Designing a nanobody against a DUF4398 domain

The target is the DUF4398 domain-containing protein from a candidate division NC10 bacterium.

Target sequence: MGPAMTEEERAKKTAHLENSRTLGEQAYDDMYEKAHSPSAATACYNNAKEAFYAAINAANELGLTDEARRLEARLQHIKAVFRNQFP

Starting nanobody, numbered sequentially along the chain: QVQLQESGGGLVQAGGSLRLTCALSERISSVHVLGWFRQPPGKEREFVASLSVRRGRTHYTDSVKGRFTISRDNAENTLYLQMNSLKTEDTAVYYCAALTRDESPGAKMQYYWGQGTQVTVSS

Predicted structure:
């Protein structure tokens, strides 16, 4: 284990987690908005994956195991929706 | 699951206007994206307009920008397409469509469709 995270470092990582989750959800919404265009929907999907990976990583670094698990489940749902639409 | 019924089509002179109406079987708040598509004679169905319910964002195909407006009335559970400055190339069967957000396993990103309403624009 590395050294204990400072209060300021924890606050910054928490903000990054929240921002990444928000971006991921926005990209997932965009995927639906662009469903009429497979290429645009795919780009939105890729953006959602990138954002959720960042959020999961941040949650793990904060020791928020339940949050990381919920984010992974959300990401798996998003992946399933995309694969069902574009096999 | 979502049932949609279009109305308001008909015969109109070029330059005229029509307002299409789509009644939904579910509350609009339960739908993620609402849209209009059209199928011109002898052609495949094509996208016309969409409206994201939560964010209120609209998107239009280039050929209708500035002439068509998608809107909704949540209380009446109704989607609209206001079509102004109609051209003969707007002649098509118009379909309303809905995407629901389903959080269940195996969910699909798929439009539910209405039966369509004919719009014929004569010169």
């Amino acid at each position: 284990m590395g050294p204990a995270m400072t209060e300021e470092e924890r606050a910054k990582k928490t903000a990054h987690l929240e921002n990444s989750r928000t971006l991921g959800e926005q990209a997932y919404d965009d995927m639906y908005e662009k469903a009429h265009s497979p290429s645009a929907a795919t780009a939105c999907y890729n953006n959602a994956k990138e954002a959720f990976y960042a959020a999961i990583n941040a949650a793990n670094e904060l020791g928020l195991t339940d949050e990381a698990r919920r984010l992974e489940a959300r990401l798996q749902h998003i992946k399933a929706v995309f694969r069902n639409q574009f096999p | 699951q979502v049932q949609l019924q279009e109305s308001g089509g008909g015969l109109v002179q070029a330059g005229g206007s029509l307002r299409l109406t789509c009644a939904l079987s579910e509350r609009i708040s339960s739908v993620h994206v609402l849209g209009w598509f059209r199928q011109p004679p002898g052609k495949e169905r094509e996208f016309v307009a969409s409206l994201s319910v939560r964010r209120g964002r609209t998107h239009y195909t280039d050929s209708v920008k500035g002439r068509f407006t998608i809107s909704r009335d949540n209380a009446e559970n109704t989607l609209y397409l206001q079509m102004n400055s109609l051209k003969t190339e707007d002649t098509a069967v118009y379909y309303c469509a809905a995407l629901t957000r389903d959080e269940s396993p195996g969910a699909k990103m798929q439009y539910y469709w209405g039966q369509g309403t004919q719009v014929t624009v004569s010169s």

All structures and binding outcomes here come from a predictive model, not from measurement.

The first trial is S104->G in the binder's CDR3, where the serine only grazes target H77. The replacement is favored by the calculation and becomes the incumbent. Glycine also grazes H77, but contacts appear elsewhere: binder H59 rests on target K34, binder A107 on target A80, and the backbone of binder D102 hydrogen bonds to H77. Glycine allows backbone angles that serine resists, which may help the loop settle.

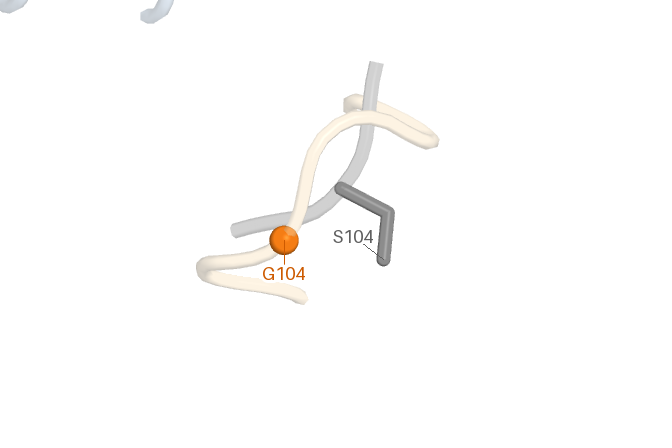
The binder's S104->G site has no target residue near enough to draw; in the close-ups, old side chains are gray, new ones orange and target residues blue. Here and below, any dashes link polar atoms that lie close in one sampled model; the text follows the consensus of the predictions, so the two can differ.

Next comes R54->K in CDR2, at an arginine that forms a salt bridge with target D29. The predicted effect is neutral, and the incumbent stays. Lysine keeps the charge but holds no steady contact with the target, so this bridge appears dispensable.

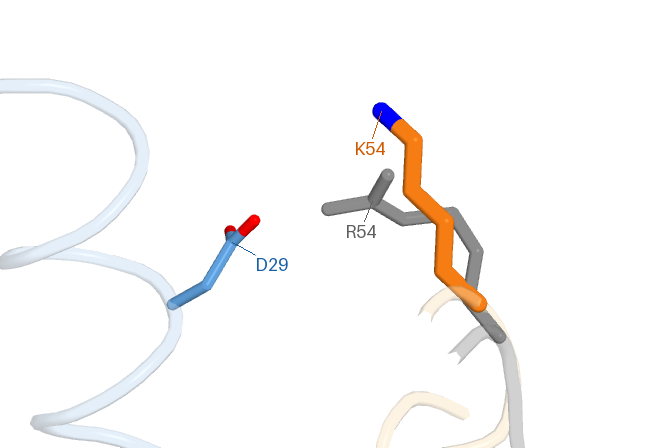
R54->K is shown with target D29.

Nearby in CDR2, binder R57 forms salt bridges with target D30 and E33 and lies against E33. The trial R57->L is predicted to destabilize the complex and is dropped. Leucine hardly reaches E33, and binder H59 loses its contact with target K34. A neutral side chain cannot pair with these acids, which probably accounts for the cost.

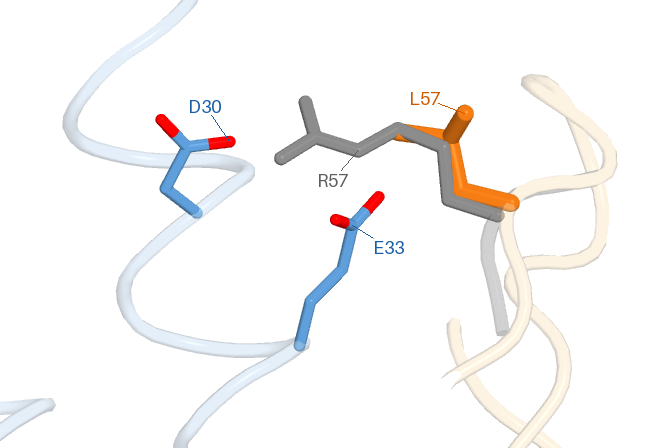
R57->L is shown with target D30 and E33.

In CDR1, the trial H32->N replaces a binder histidine that sits against target D29 and Y32. The calculation shows no real preference, so histidine remains. Asparagine keeps only the Y32 contact. Elsewhere, binder H59 gains a hydrogen bond to target K34 while binder D102 loses its bond to target H77, and these shifts may offset each other.

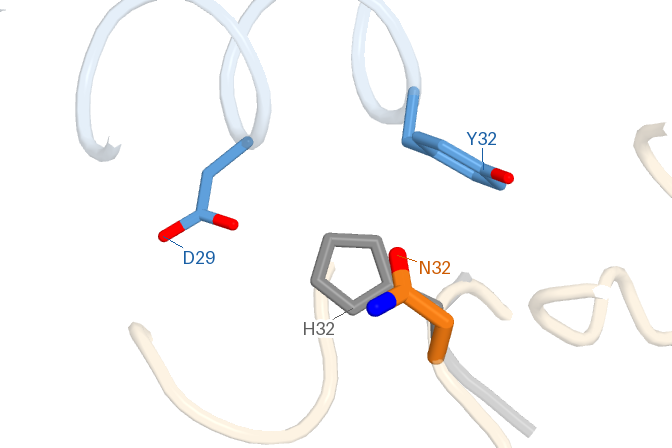
H32->N is shown with target D29 and Y32.

Binder L99, in CDR3, packs against target Y32. With L99->M the predicted effect is negative, and leucine is retained. Methionine still meets Y32, and binder R55 and K108 gain contacts with target D29 and N84, respectively. However, binder D102, A107 and M109 let go of target H77, A80 and V81. The longer, more flexible side chain may seat CDR3 less well.

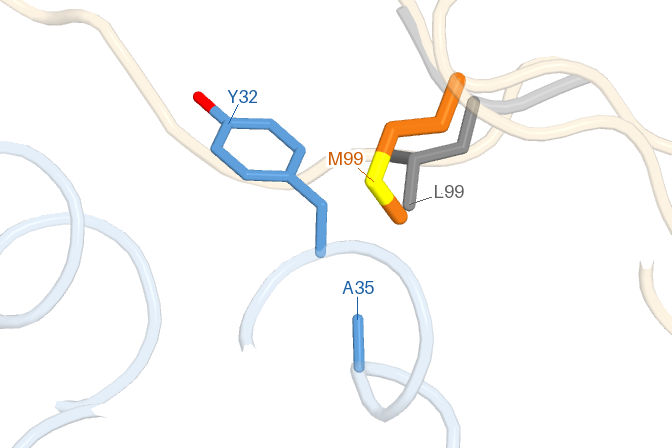
L99->M is shown with target Y32 and A35.

The trial Y111->N concerns a CDR3 tyrosine that only brushes target A35 and H36. It is strongly disfavored by the calculation and is discarded. Asparagine makes just a glancing contact with target Q85. Such faint contacts do not explain the size of the effect, though the ring might support the loop's own shape.

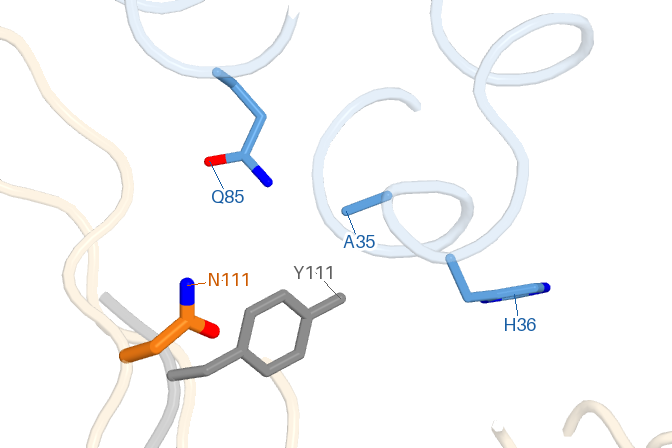
Y111->N is shown with target A35, H36 and Q85.

The following trial combines D102->E and Y111->M in CDR3. The aspartate hydrogen bonds to target H77 through its backbone, and the tyrosine lies lightly against target A35 and H36. Together the replacements are predicted to destabilize the complex greatly, and neither is kept. The model finds no reliable binding arrangement. Loss of the ring would fit the previous trial, but the two effects cannot be separated.

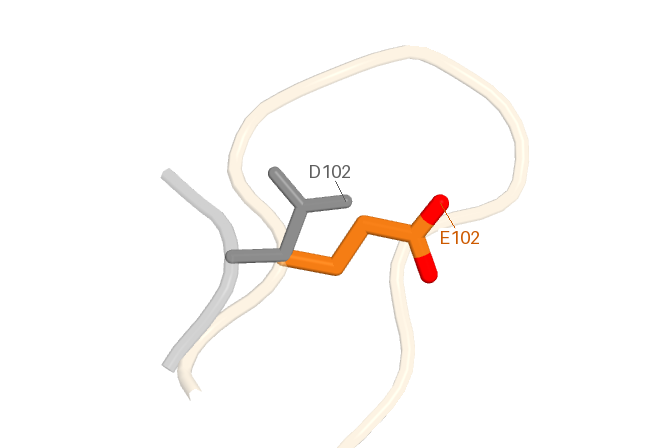
The D102->E site is shown, with no target residue close enough to include.

Binder L99 and its contact with target Y32 are revisited with L99->I. The predicted effect is negligible, leaving the incumbent in place. Isoleucine keeps the Y32 contact, although binder M109 slips off target V81. A branched hydrocarbon of the same size seems to fill the space about as well as leucine.

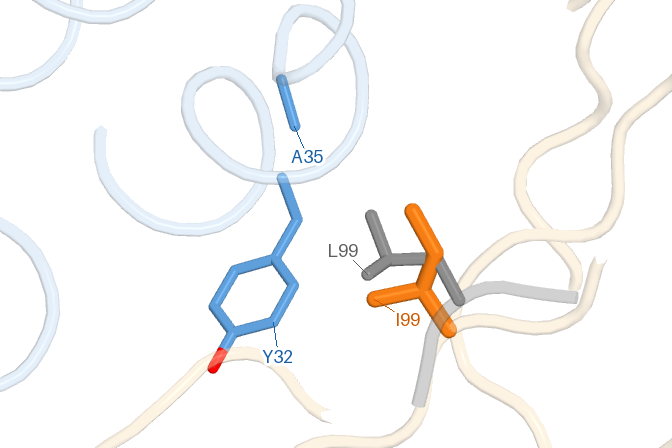
L99->I is shown with target Y32 and A35.

The same leucine beside target Y32 then undergoes L99->N. Here the predicted effect is strongly negative, and the variant is set aside with no dependable placement on the target. Asparagine is close to leucine in size but polar, which suggests that this position needs a hydrophobic side chain.

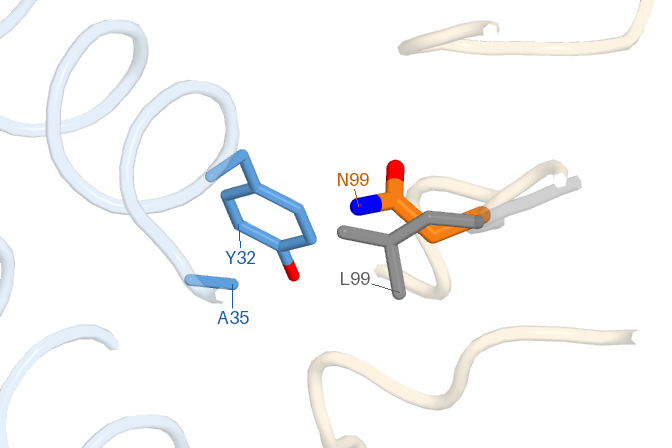
L99->N is shown with target Y32 and A35.

One residue along, T100->S removes a methyl group from a binder threonine that scarcely touches target Y32. The calculation disfavors it, so threonine stays. Serine is just as marginal to Y32. Binder Y111 now leans on target A35, but binder A107 and M109 lose target A80 and V81. The effect is probably indirect, with threonine's branch helping to hold CDR3 in shape.

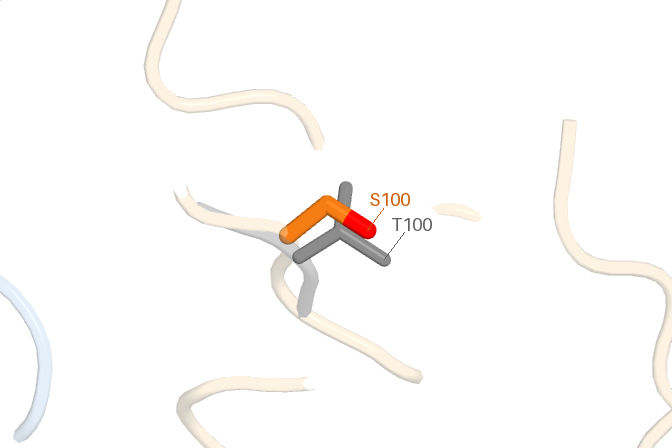
The T100->S site is shown, with no target residue within drawing range.

Binder R101, also in CDR3, lies against target Y28 and Y32 and forms a salt bridge with D29, despite the like charge of target R74 nearby. The trial R101->Y is heavily disfavored by the calculation and goes no further. No trustworthy complex emerges. Arginine offers both a flat group to lay against rings and a charge for D29, and tyrosine presumably cannot do both jobs.

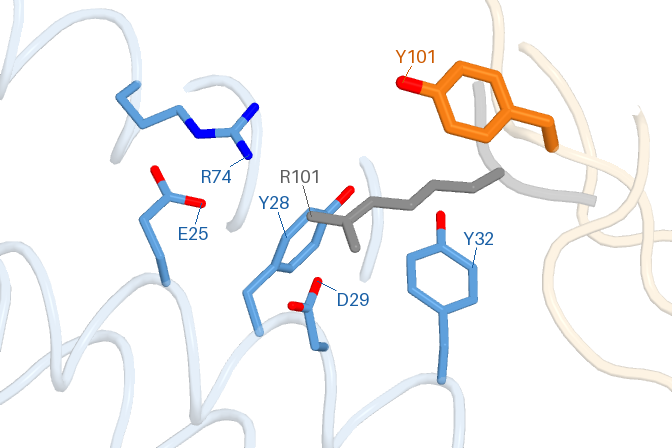
R101->Y is shown with target E25, Y28, D29, Y32 and R74.

The next trial pairs S52->D in CDR2 with L99->D in CDR3. The serine touches and hydrogen bonds to target E33, while the leucine rests on target Y32. The predicted effect is severely negative, and both are rejected. The model cannot place this variant with confidence. An aspartate beside E33 could be repelled, and one at position 99 puts charge where even asparagine fares badly. Either or both may be responsible.

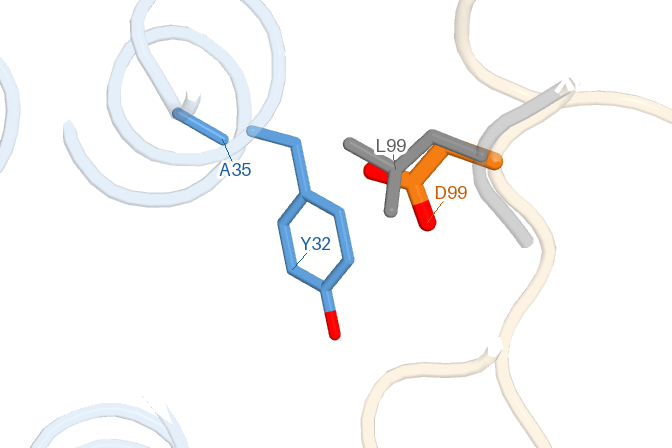
L99->D, laid onto the earlier design's pose, is shown with target Y32 and A35.

In CDR1, binder V33 sits against target Y32 and E33. Shortening it by V33->A is predicted to destabilize the complex sharply, so valine is kept. The variant has no well-defined position on the target. Losing the two methyl groups likely leaves a gap in a closely packed region.

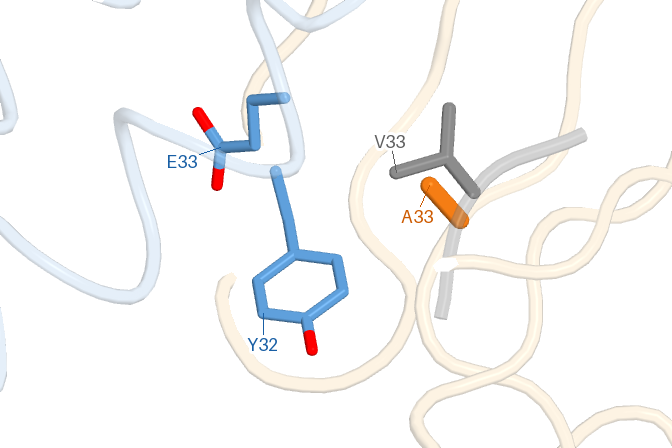
V33->A is shown with target Y32 and E33.

Another trial joins H32->Y in CDR1 with H59->Y in CDR2. The first histidine contacts target D29 and Y32, and the second contacts target K34. The pair is predicted to stabilize the complex and becomes the incumbent. Binder Y32 keeps both contacts and adds a hydrogen bond to D29, while binder Y59 hydrogen bonds to target E33 and spreads over E33, K34 and H36. Meanwhile binder V33, D102 and A107 lose their contacts with target Y32, H77 and A80, respectively. Tyrosine's longer reach and hydroxyl plausibly suit these acidic neighbors, but neither replacement can be credited alone.

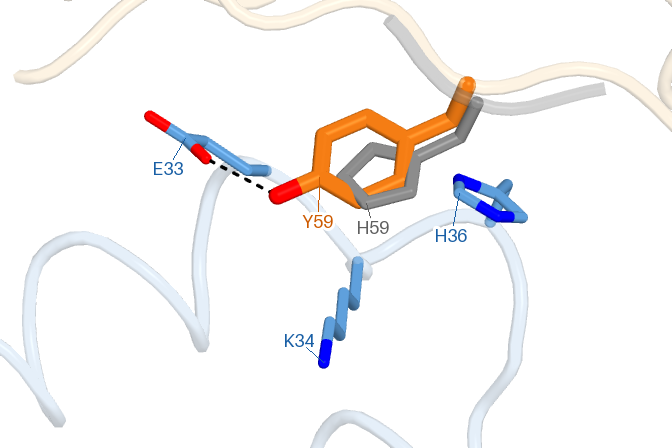
H59->Y is shown with target E33, K34 and H36.

Back in CDR3, K108->V replaces a lysine that only skims target Y32 and V81. The calculation is indifferent, and the replacement is not adopted. Valine settles against target N84, while binder M109 loses target M31. The lysine's charge appears to matter little here.

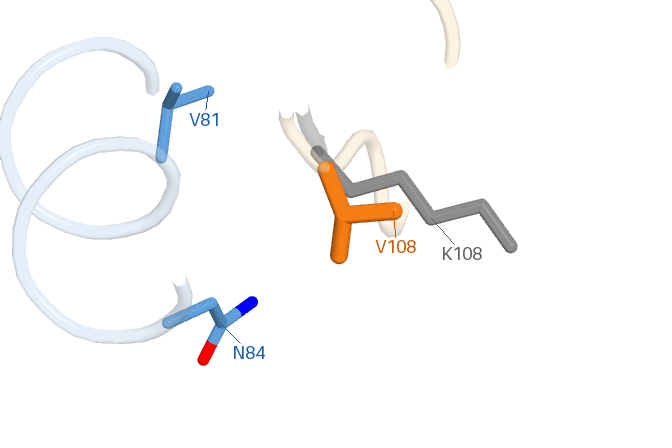
K108->V is shown with target V81 and N84.

Binder M109 in CDR3 contacts target M31, Y32, A35, V81, Q85 and F86. For M109->L the predicted effect is positive, and the variant takes over as the incumbent. Leucine keeps Y32, A35, Q85 and F86. The backbone of binder D102 now hydrogen bonds to target Q85, and binder E103 lies against and hydrogen bonds to target Y28. In exchange, binder Y32 leaves target D29 and binder L99 leaves target Y32. The more compact leucine may fit this largely hydrophobic patch in a way that lets CDR3 reseat.

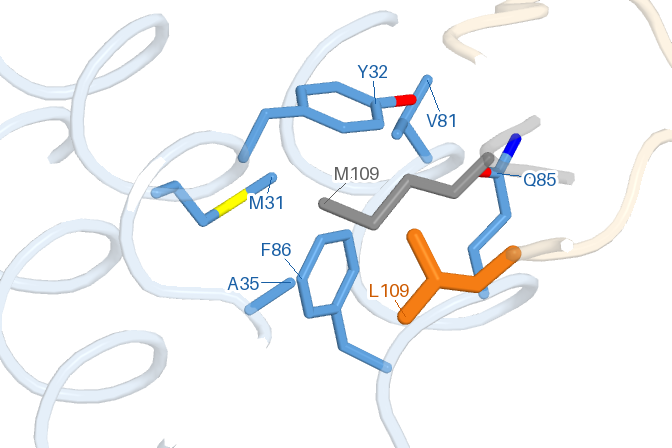
M109->L is shown with target M31, Y32, A35, V81, Q85 and F86.

This last incumbent is the best design overall, carrying S104->G, H32->Y, H59->Y and M109->L. The calculation favors it greatly over the starting nanobody and models its interface with confidence.

Final sequence: QVQLQESGGGLVQAGGSLRLTCALSERISSVYVLGWFRQPPGKEREFVASLSVRRGRTYYTDSVKGRFTISRDNAENTLYLQMNSLKTEDTAVYYCAALTRDEGPGAKLQYYWGQGTQVTVSS

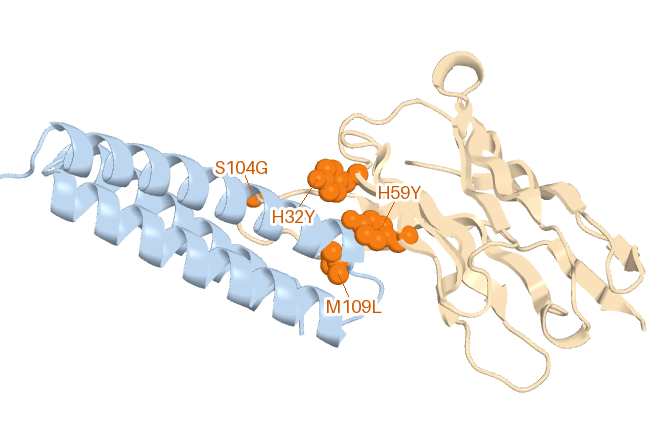
The whole final complex is shown with the target in pale blue, the binder in pale orange and the side chains that differ from the start as orange spheres.

The predictions favor a binder that covers target Y32 and answers the neighboring acids D29, D30 and E33 with positive charges and hydroxyl groups. Binder R101 pairs with D29, R55 and R57 with D30, and R55, S52 and Y59 engage E33. Binder F37 and F47 rest on target H36, though they, like R55, are never varied. The calculation prefers leucine to methionine at binder position 109, against target Y32, A35, Q85 and F86. It also favors tyrosines at binder positions 32 and 59 as a pair, valine at 33, and leucine or isoleucine at 99.

Binder residues with little direct contact count too, with G104, T100 and Y111 preferred, possibly for the shape they give CDR3. Positions 54 and 108 tolerate the replacements tried. The predictions argue against giving up R57 or R101, shrinking V33, losing the ring at 111, or placing methionine or a polar side chain at 99.